Client: What surface of the target, the HTH-type transcriptional regulator SarZ, does this minibinder cover?

The target sequence is: MEKLREGGFLMAKIRKLSERIFAKLLRDFKITELSAAQGRVIFPLWQKDDISFQELKTKTALSKATLSHMLDNLEKGGHIKRVRSKKDKRTIYIKLTKKNQSLQDKFLQVSNEMRDIYYKDFSEKDIDEFENYLRKLLDNLTKFSEKNK

The starting binder is: SSEEVEAAADALLKMQEELIRQAREAAESGKATSSEIKEMDAQVWFLFFAIMFVKLLASSSSSDSDLSDDELDALYGSS

Computed backbone of the complex, before any changes:
């Protein structure tokens, strides 16, 4: 007899519950001041602070005008400041404020909480097996995508 | 817009792909400390949830205007 498979249901439920729990944790940690559009600029800065306007423009793939507008709003919101280079007055550096660094710390805590929720009662061997099957699935999708360009 | 959301998510995914490439090289070299590997793992997860964040906010604001008060509170907080 054909065994009932639940992969499609499991993937859909995991996605939906992950989003719901994540949204709850964002609220619990009071991460309420950042829009999706602002995240496009802030997340690269959370990876590497104190970078030039040109480097941030490259990382975000935004036009100069759009990035400038978003930085204006972020600066008014107290998230970043722009500092002109003393060595090269043509270069502007973007730096996170302490207010925003506190938000970054909260986001990291939410991320860590989610990871702990996912892996509760997983041994290291369980995680290895899980990643092995995820890798097999990814390989199938990748090969199909490359073949069907 | 939907295009802006996908562009933001794609940029974050590219950052995650580069980080995992660097993490693999560090692990294969045998020179990375346990602490360095743990931090790279945390940063890969951080970017995973950054992508979820961007898509979650777009879903609430652009594609589903009938979100409940609880769902809106979950995404934007209450005051």
């Amino acid at each position: 007899m054909e065994k009932l498979r639940e992969g499609g249901f499991l993937m859909a439920k995991i996605r939906k519950l992950s989003e719901r729990i994540f949204a709850k944790l964002l609220r619990d940690f009071k991460i309420t001041e950042l829009s999706a559009a602002q995240g496009r600029v802030i997340f690269p800065l959370w990876q590497k602070d104190d970078i030039s306007f040109q480097e941030l423009k490259t990382k975000t793939a935004l036009s100069k005008a759009t990035l400038s507008h978003m930085l204006d709003n972020l600066e008014k919101g107290g998230h970043i400041k722009r500092v002109r280079s003393k060595k090269d007055k043509r270069t502007i550096y973007i730096k996170l404020t302490k207010k925003n660094q506190s938000l970054q710390d909260k986001f990291l805590q939410v991320s860590n909480e989610m990871r702990d929720i996912y892996y509760k009662d997983f041994s290291e061997k369980d995680i290895d097996e899980f990643e092995n099957y995820l890798r097999k699935l990814l390989d199938n999708l990748t090969k199909f995508s490359e073949k069907n360009k | 817009s939907s295009e802006e959301v996908e562009a933001a998510a794609d940029a974050l995914l590219k950052m995650q792909e580069e980080l995992i490439r660097q993490a693999r090289e560090a692990a294969e070299s045998g020179k990375a400390t346990s602490s360095e590997i743990k931090e790279m793992d945390a940063q890969v997860w951080f970017l995973f949830f950054a992508i979820m964040f961007v898509k979650l906010l777009a879903s609430s604001s652009s594609s589903d205007s009938d979100l409940s008060d609880d769902e809106l509170d979950a995404l934007y907080g209450s005051s």

Consultant: A mostly helical surface, with aromatic and aliphatic side chains bordered by charged ones. The binder's second helix makes most of the contact, helped by its first. All structures and binding outcomes here are computed, not measured.

Client: Is predicted binding gained or reduced with the binder substitutions R24S, F46Y, V54A and D73L?

Consultant: Greatly reduced, with no reliable placement on the target. Binder Phe46 starts against target Trp46, Phe107 and Leu108, and Val54 against target Phe43. Adding a hydroxyl or trimming that nonpolar contact may be costly, but neither is tested alone.

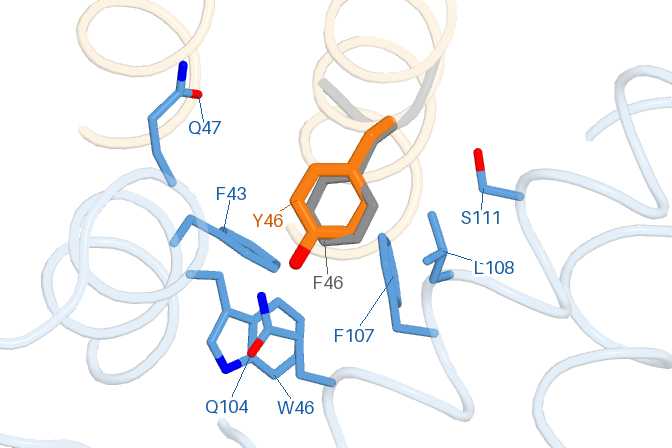
F46Y near target Trp46, Phe107 and Leu108, with the old side chain gray, the new one orange and target residues blue. These views use one predicted model apiece and draw its polar contacts as dashes; the text counts only contacts that most of the models share.

Client: Is a variant with A11V, F49I, A50D and V54F likely to harm binding?

Consultant: Yes, likely very harmful, and no dependable complex emerges. Binder Phe49 normally nestles among target Phe22, Phe107, Ser111, Met114 and Tyr118. Isoleucine may fill that space poorly, while Asp50 would put a charge beside target Phe43.

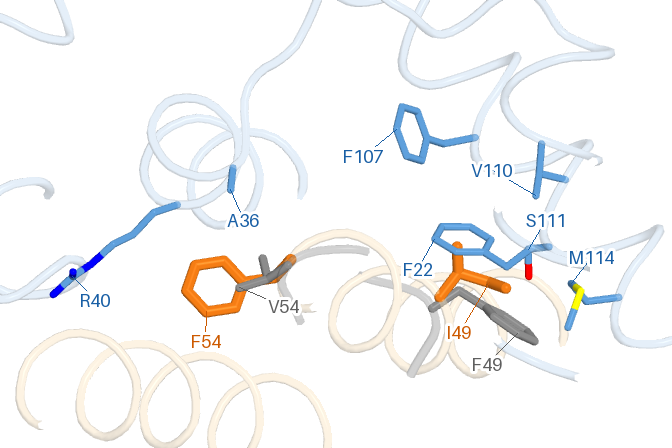
F49I and V54F with target Phe22, Ala36, Phe107 and Met114.

Client: What would you anticipate from L12M, L56W, A74S and S78T?

Consultant: A predicted decline. Binder Met12 keeps leucine's contact with target Phe43, and Trp56 adds target Leu26 to Ala23. Positions 74 and 78 stay uninvolved, so the contacts don't explain the loss.

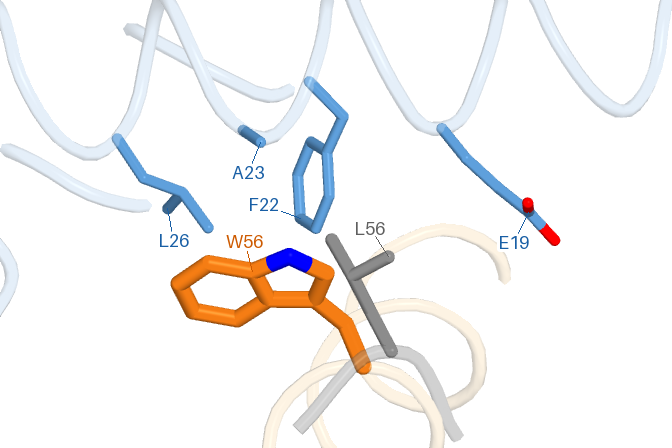
L56W beside target Ala23 and Leu26.

Client: Do D41S, Q43N, D73E and S78N do anything to binding at all?

Consultant: Not really, the prediction is about neutral. The shorter or uncharged replacements at 41 and 43 give up a salt bridge to target Arg115 and a hydrogen bond to target Gln47, while binder Glu73 pairs with target Arg20. These may offset each other. The starting binder remains the best design so far.

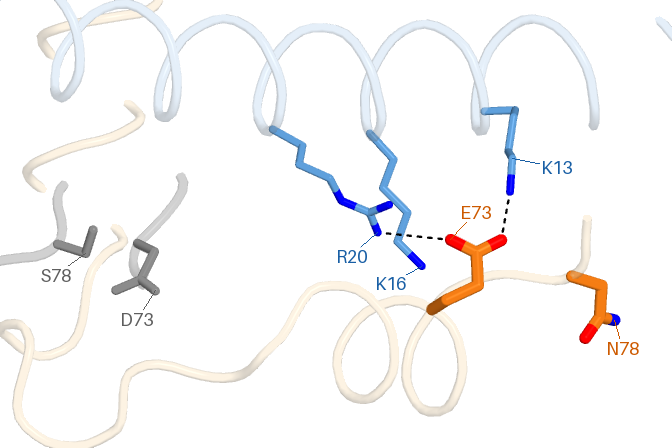
D73E and S78N with target Lys16 and Arg20, the old binder overlaid on the new pose.

Client: Do A8M, F48L, F49M and L57P gain or reduce binding?

Consultant: They reduce it sharply in the prediction, and the binder shifts. Its Met8 reaches more of the target, but Met49 loses target Tyr118, and Pro57 leaves target Ser35 and Ala36. Proline may also disturb the second helix.

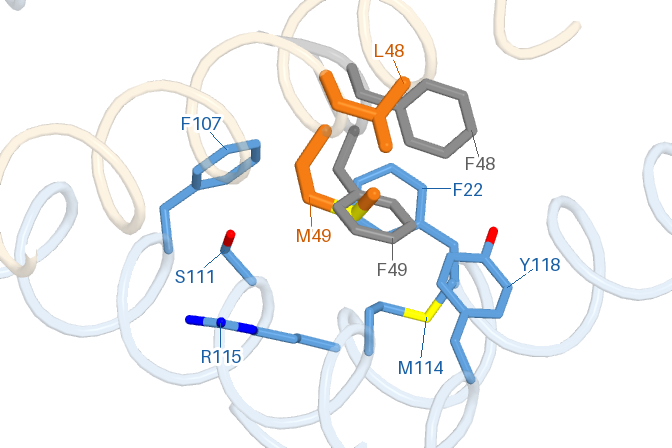
F49M and F48L with target Phe22, Phe107 and Tyr118.

Client: Are E4Q, R24E, L47I and A74M likely to be harmful?

Consultant: Yes, a large loss is predicted. Binder Ile47 still touches target Gln47, though binder Gln43 loses its hydrogen bond there. The other three barely engage the target, leaving the size of the drop unexplained.

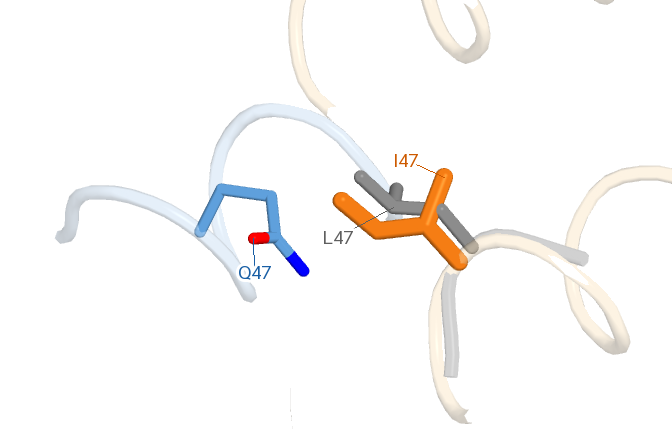
L47I next to target Gln47.

Client: If you tried D41E, A42Q, F46M and L72F, what would you expect?

Consultant: A predicted improvement. Binder Gln42 reaches further than alanine, touching target Leu108 and hydrogen bonding to Asn112. In the binder, Glu41 keeps the bridge to target Arg115, flexible Met46 holds target Trp46 and Phe107, and Phe72 meets target Lys16. The added polar contact may help, though no substitution is isolated. All four carry forward in the best design so far.

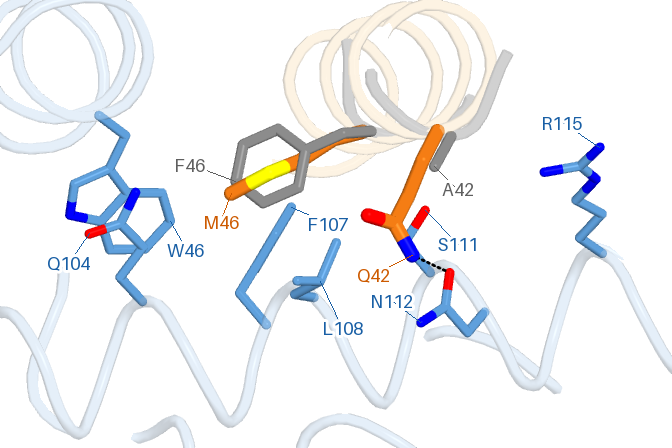
F46M and A42Q with target Trp46, Phe107, Leu108 and Asn112.

Client: Does adding M15F, E41W, A50L and D69K affect binding at all?

Consultant: Yes, it is predicted to weaken it greatly. Binder Trp41 and Lys69 forfeit salt bridges to target Arg115 and Lys16. Binder Phe15 and Leu50 find new neighbors, but the pose moves and Phe53 leaves target Phe43, suggesting crowding.

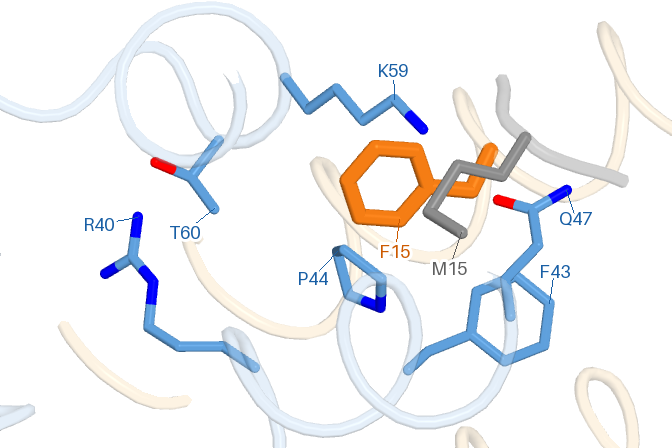
M15F among target Phe43, Pro44, Gln47 and Lys59.

Client: Is binding gained or reduced with M46F, F49M, M52Q and L57V?

Consultant: Reduced, by prediction. Binder Phe46 adds target Phe43, but Met49 again misses target Tyr118. Polar Gln52 keeps only target Phe22, losing Ser18 and Glu19, and binder Val57 just grazes the surface. Thinner packing around target Phe22 may be responsible.

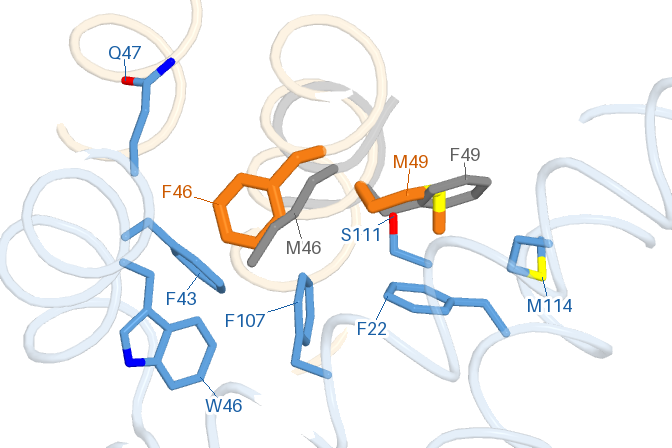
F49M and M46F with target Phe22, Phe43, Trp46 and Phe107.

Client: Is the combination A7E, Q22E, L57V and F72D likely to hurt binding?

Consultant: No, it is likely beneficial. Binder Glu7 forms a salt bridge with target Arg40, which alanine only brushed. That plausibly helps, since binder Glu22 and Asp72 make no lasting contact and Val57 keeps target Ser35 but not Ala36. The credit stays with the group, and all four join the best design so far.

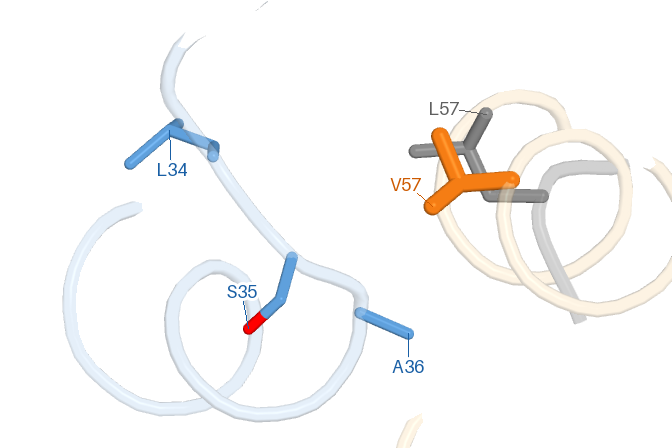
L57V beside target Leu34, Ser35 and Ala36.

Client: What outcome would you anticipate for M46F, F48V, A50Y and E71Q?

Consultant: A steep predicted decline. Where alanine sat against target Phe43, binder Tyr50 reaches target Leu34, Gly39 and Phe107 and hydrogen bonds to the Ser35 backbone. The binder moves, its Glu7 losing target Arg40 and its Phe49 losing target Phe107. The larger ring may act as a wedge.

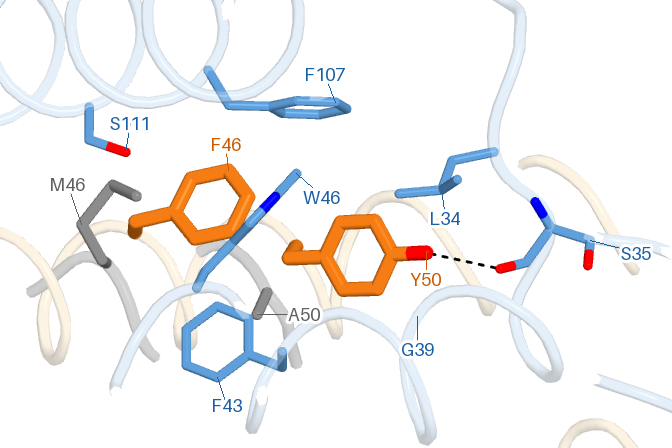
M46F and A50Y with target Ser35, Gly39, Phe43 and Phe107.

Client: Do F49Y, A50L, F53L and L75M do anything to binding?

Consultant: Yes, they weaken it markedly in the model. Binder Tyr49 hydrogen bonds to target Tyr118, but the smaller Leu53 loses target Leu34 and Phe43. With binder Leu50 pressing on target Gly39, the pose shifts again and the bridge to target Arg40 breaks.

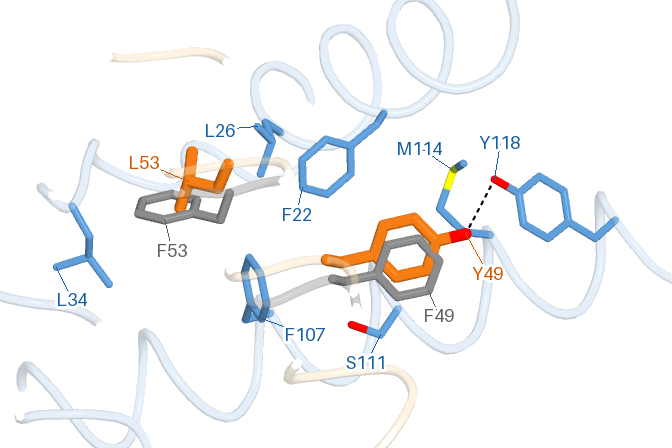
F49Y and F53L with target Phe22, Leu34, Phe107 and Tyr118.

Client: Would Q43L, A50L, L56Y and D69L gain or reduce binding?

Consultant: Reduce it, the prediction says. Binder Leu43 gains target Phe43, but Tyr56 swaps target Phe22 for Glu19, and uncharged Leu69 cannot pair with target Lys16. The binder shifts, as in every variant with leucine or tyrosine at 50, which suggests little room there.

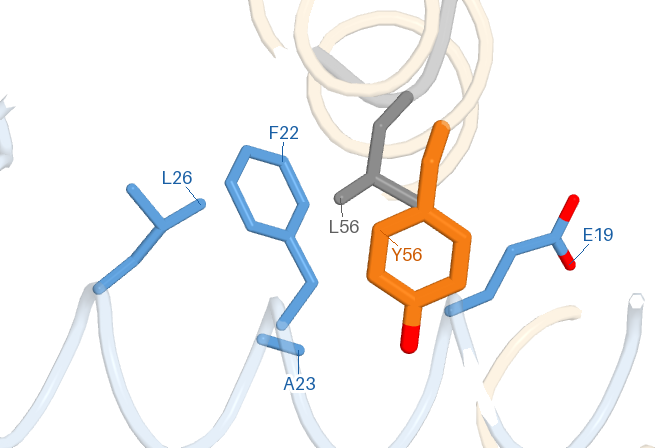
L56Y with target Glu19, Phe22 and Ala23.

Client: Are F49D, V54W, E71Q and L75D likely to be harmful?

Consultant: Yes, likely severely, with no trustworthy pose. Binder Asp49 would put a charge in the nonpolar pocket that phenylalanine fills, and Trp54 may be too large for valine's place by target Ala36 and Phe43.

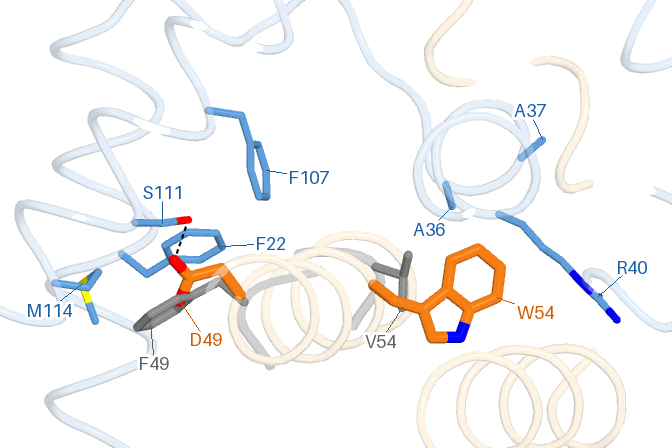
F49D and V54W with target Phe22, Ala36, Phe107 and Met114.

Client: And if you tried M15W, E41D, F49Y and M52Q?

Consultant: I would expect a large decline. Binder Asp41 bridges to target Arg115 and Trp15 adds target Lys59. However, binder Tyr49 loses target Tyr118, Gln52 again keeps only target Phe22, and Gln42 loses its bond to target Asn112. The gains at the edge apparently cannot make up for this.

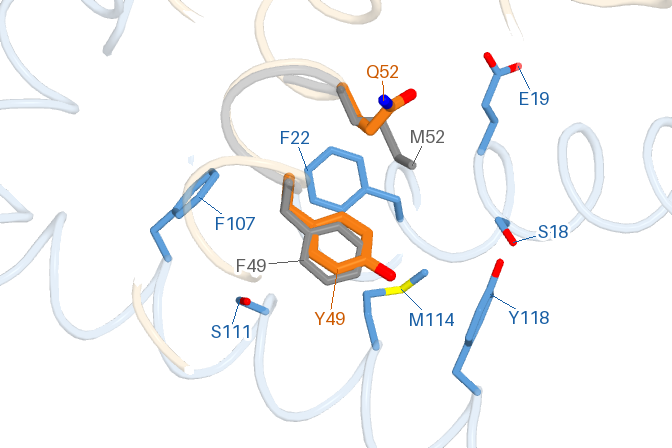
F49Y and M52Q with target Ser18, Glu19, Phe22 and Tyr118.

Client: Do A8D, L47Q, L56Y and D69R change binding at all?

Consultant: Yes, predicted binding is much weaker. Binder Asp8 pairs with target Arg40, but Glu7 stops doing so, perhaps making it a mere exchange. Binder Gln47 hydrogen bonds to target Gln47, while binder Tyr56 leaves target Phe22 and Ala23, and Arg69 loses the bridge to target Lys16.

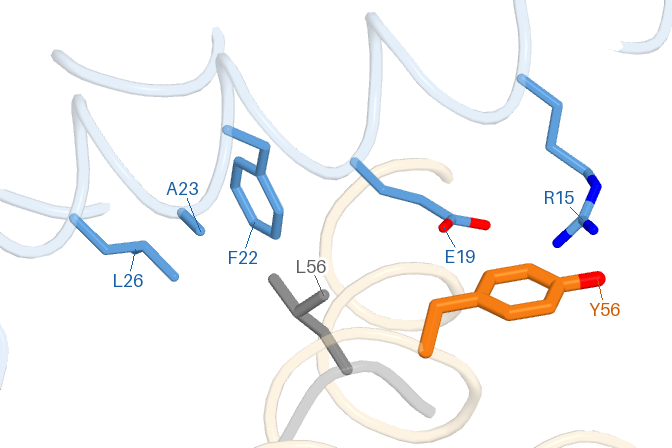
L56Y with target Arg15, Glu19, Phe22 and Ala23.

Client: Is binding gained or reduced with E41Q, F53V, V54A and L75Q?

Consultant: Heavily reduced, as modelled. Binder Val53 no longer reaches target Leu26 or Phe43, and Ala54 loses target Phe43 too. Shrinking both neighbors probably leaves that ring poorly covered.

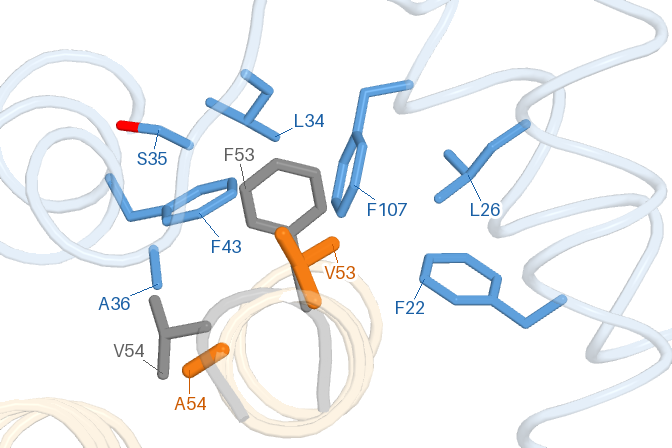
F53V and V54A with target Leu26, Ala36 and Phe43.

Client: Is a variant with W45R, F53S, V54L and E71Q likely to be harmful?

Consultant: Yes, likely very harmful. Binder Arg45 hydrogen bonds to target Ser111 and Asn112, but abandons tryptophan's packing with target Tyr118 and Tyr119 and brings a positive charge near target Arg115. Small, polar binder Ser53 retains only target Phe22 and Phe107, and Leu54 loses target Phe43.

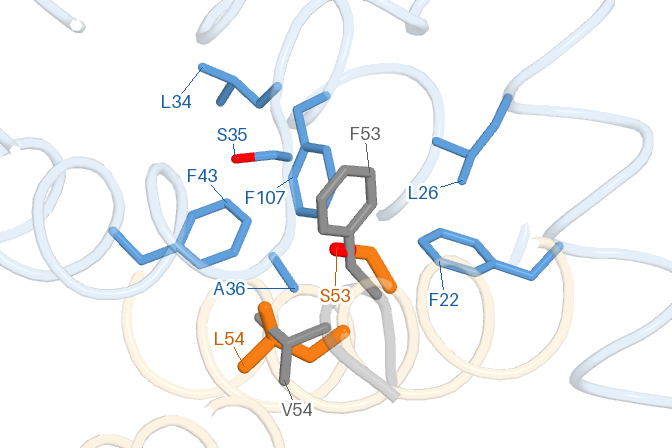
F53S and V54L with target Phe22, Phe43 and Phe107.

Client: Which design comes out best overall?

Consultant: The one carrying A7E, Q22E, D41E, A42Q, F46M, L57V and, by way of phenylalanine, L72D. It is predicted to bind far better than the start, with a confidently modelled interface.

Its sequence is: SSEEVEEAADALLKMQEELIREAREAAESGKATSSEIKEMEQQVWMLFFAIMFVKLVASSSSSDSDLSDDEDDALYGSS

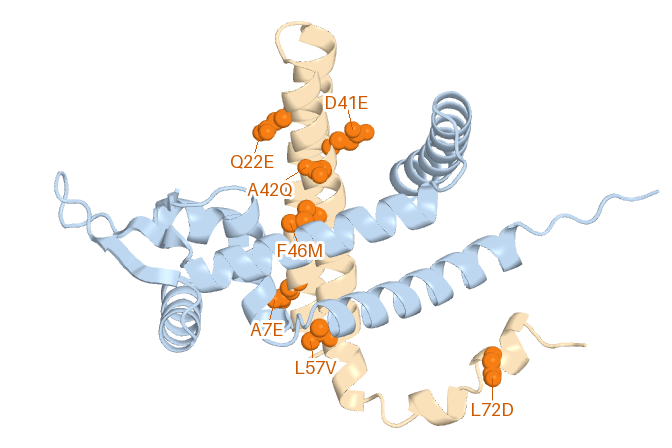
The final complex, with the target pale blue, the binder pale orange and side chains that differ from the start as orange spheres.

Client: So what does this target want from a binder?

Consultant: The predictions favor a nonpolar second helix: binder Phe49 and Phe53 against target Phe22 and Phe107, Trp45 by target Tyr118 and Tyr119, and methionines at 46 and 52. They favor small Ala50 and modest Val54 over target Phe43, Leu56 by target Ala23, and Leu12 and Met15 supporting from the first helix. Around that core, they favor acidic binder residues at 7 and 69 facing target Arg40 and Lys16, and Gln42 reaching target Asn112.

They disfavor replacing the core aromatics, adding bulk at 50 or 56, putting charge in the nonpolar patch and introducing proline into the second helix. Since substitutions always come in groups, these preferences are inferences, and extra contacts alone often fail to improve predicted binding.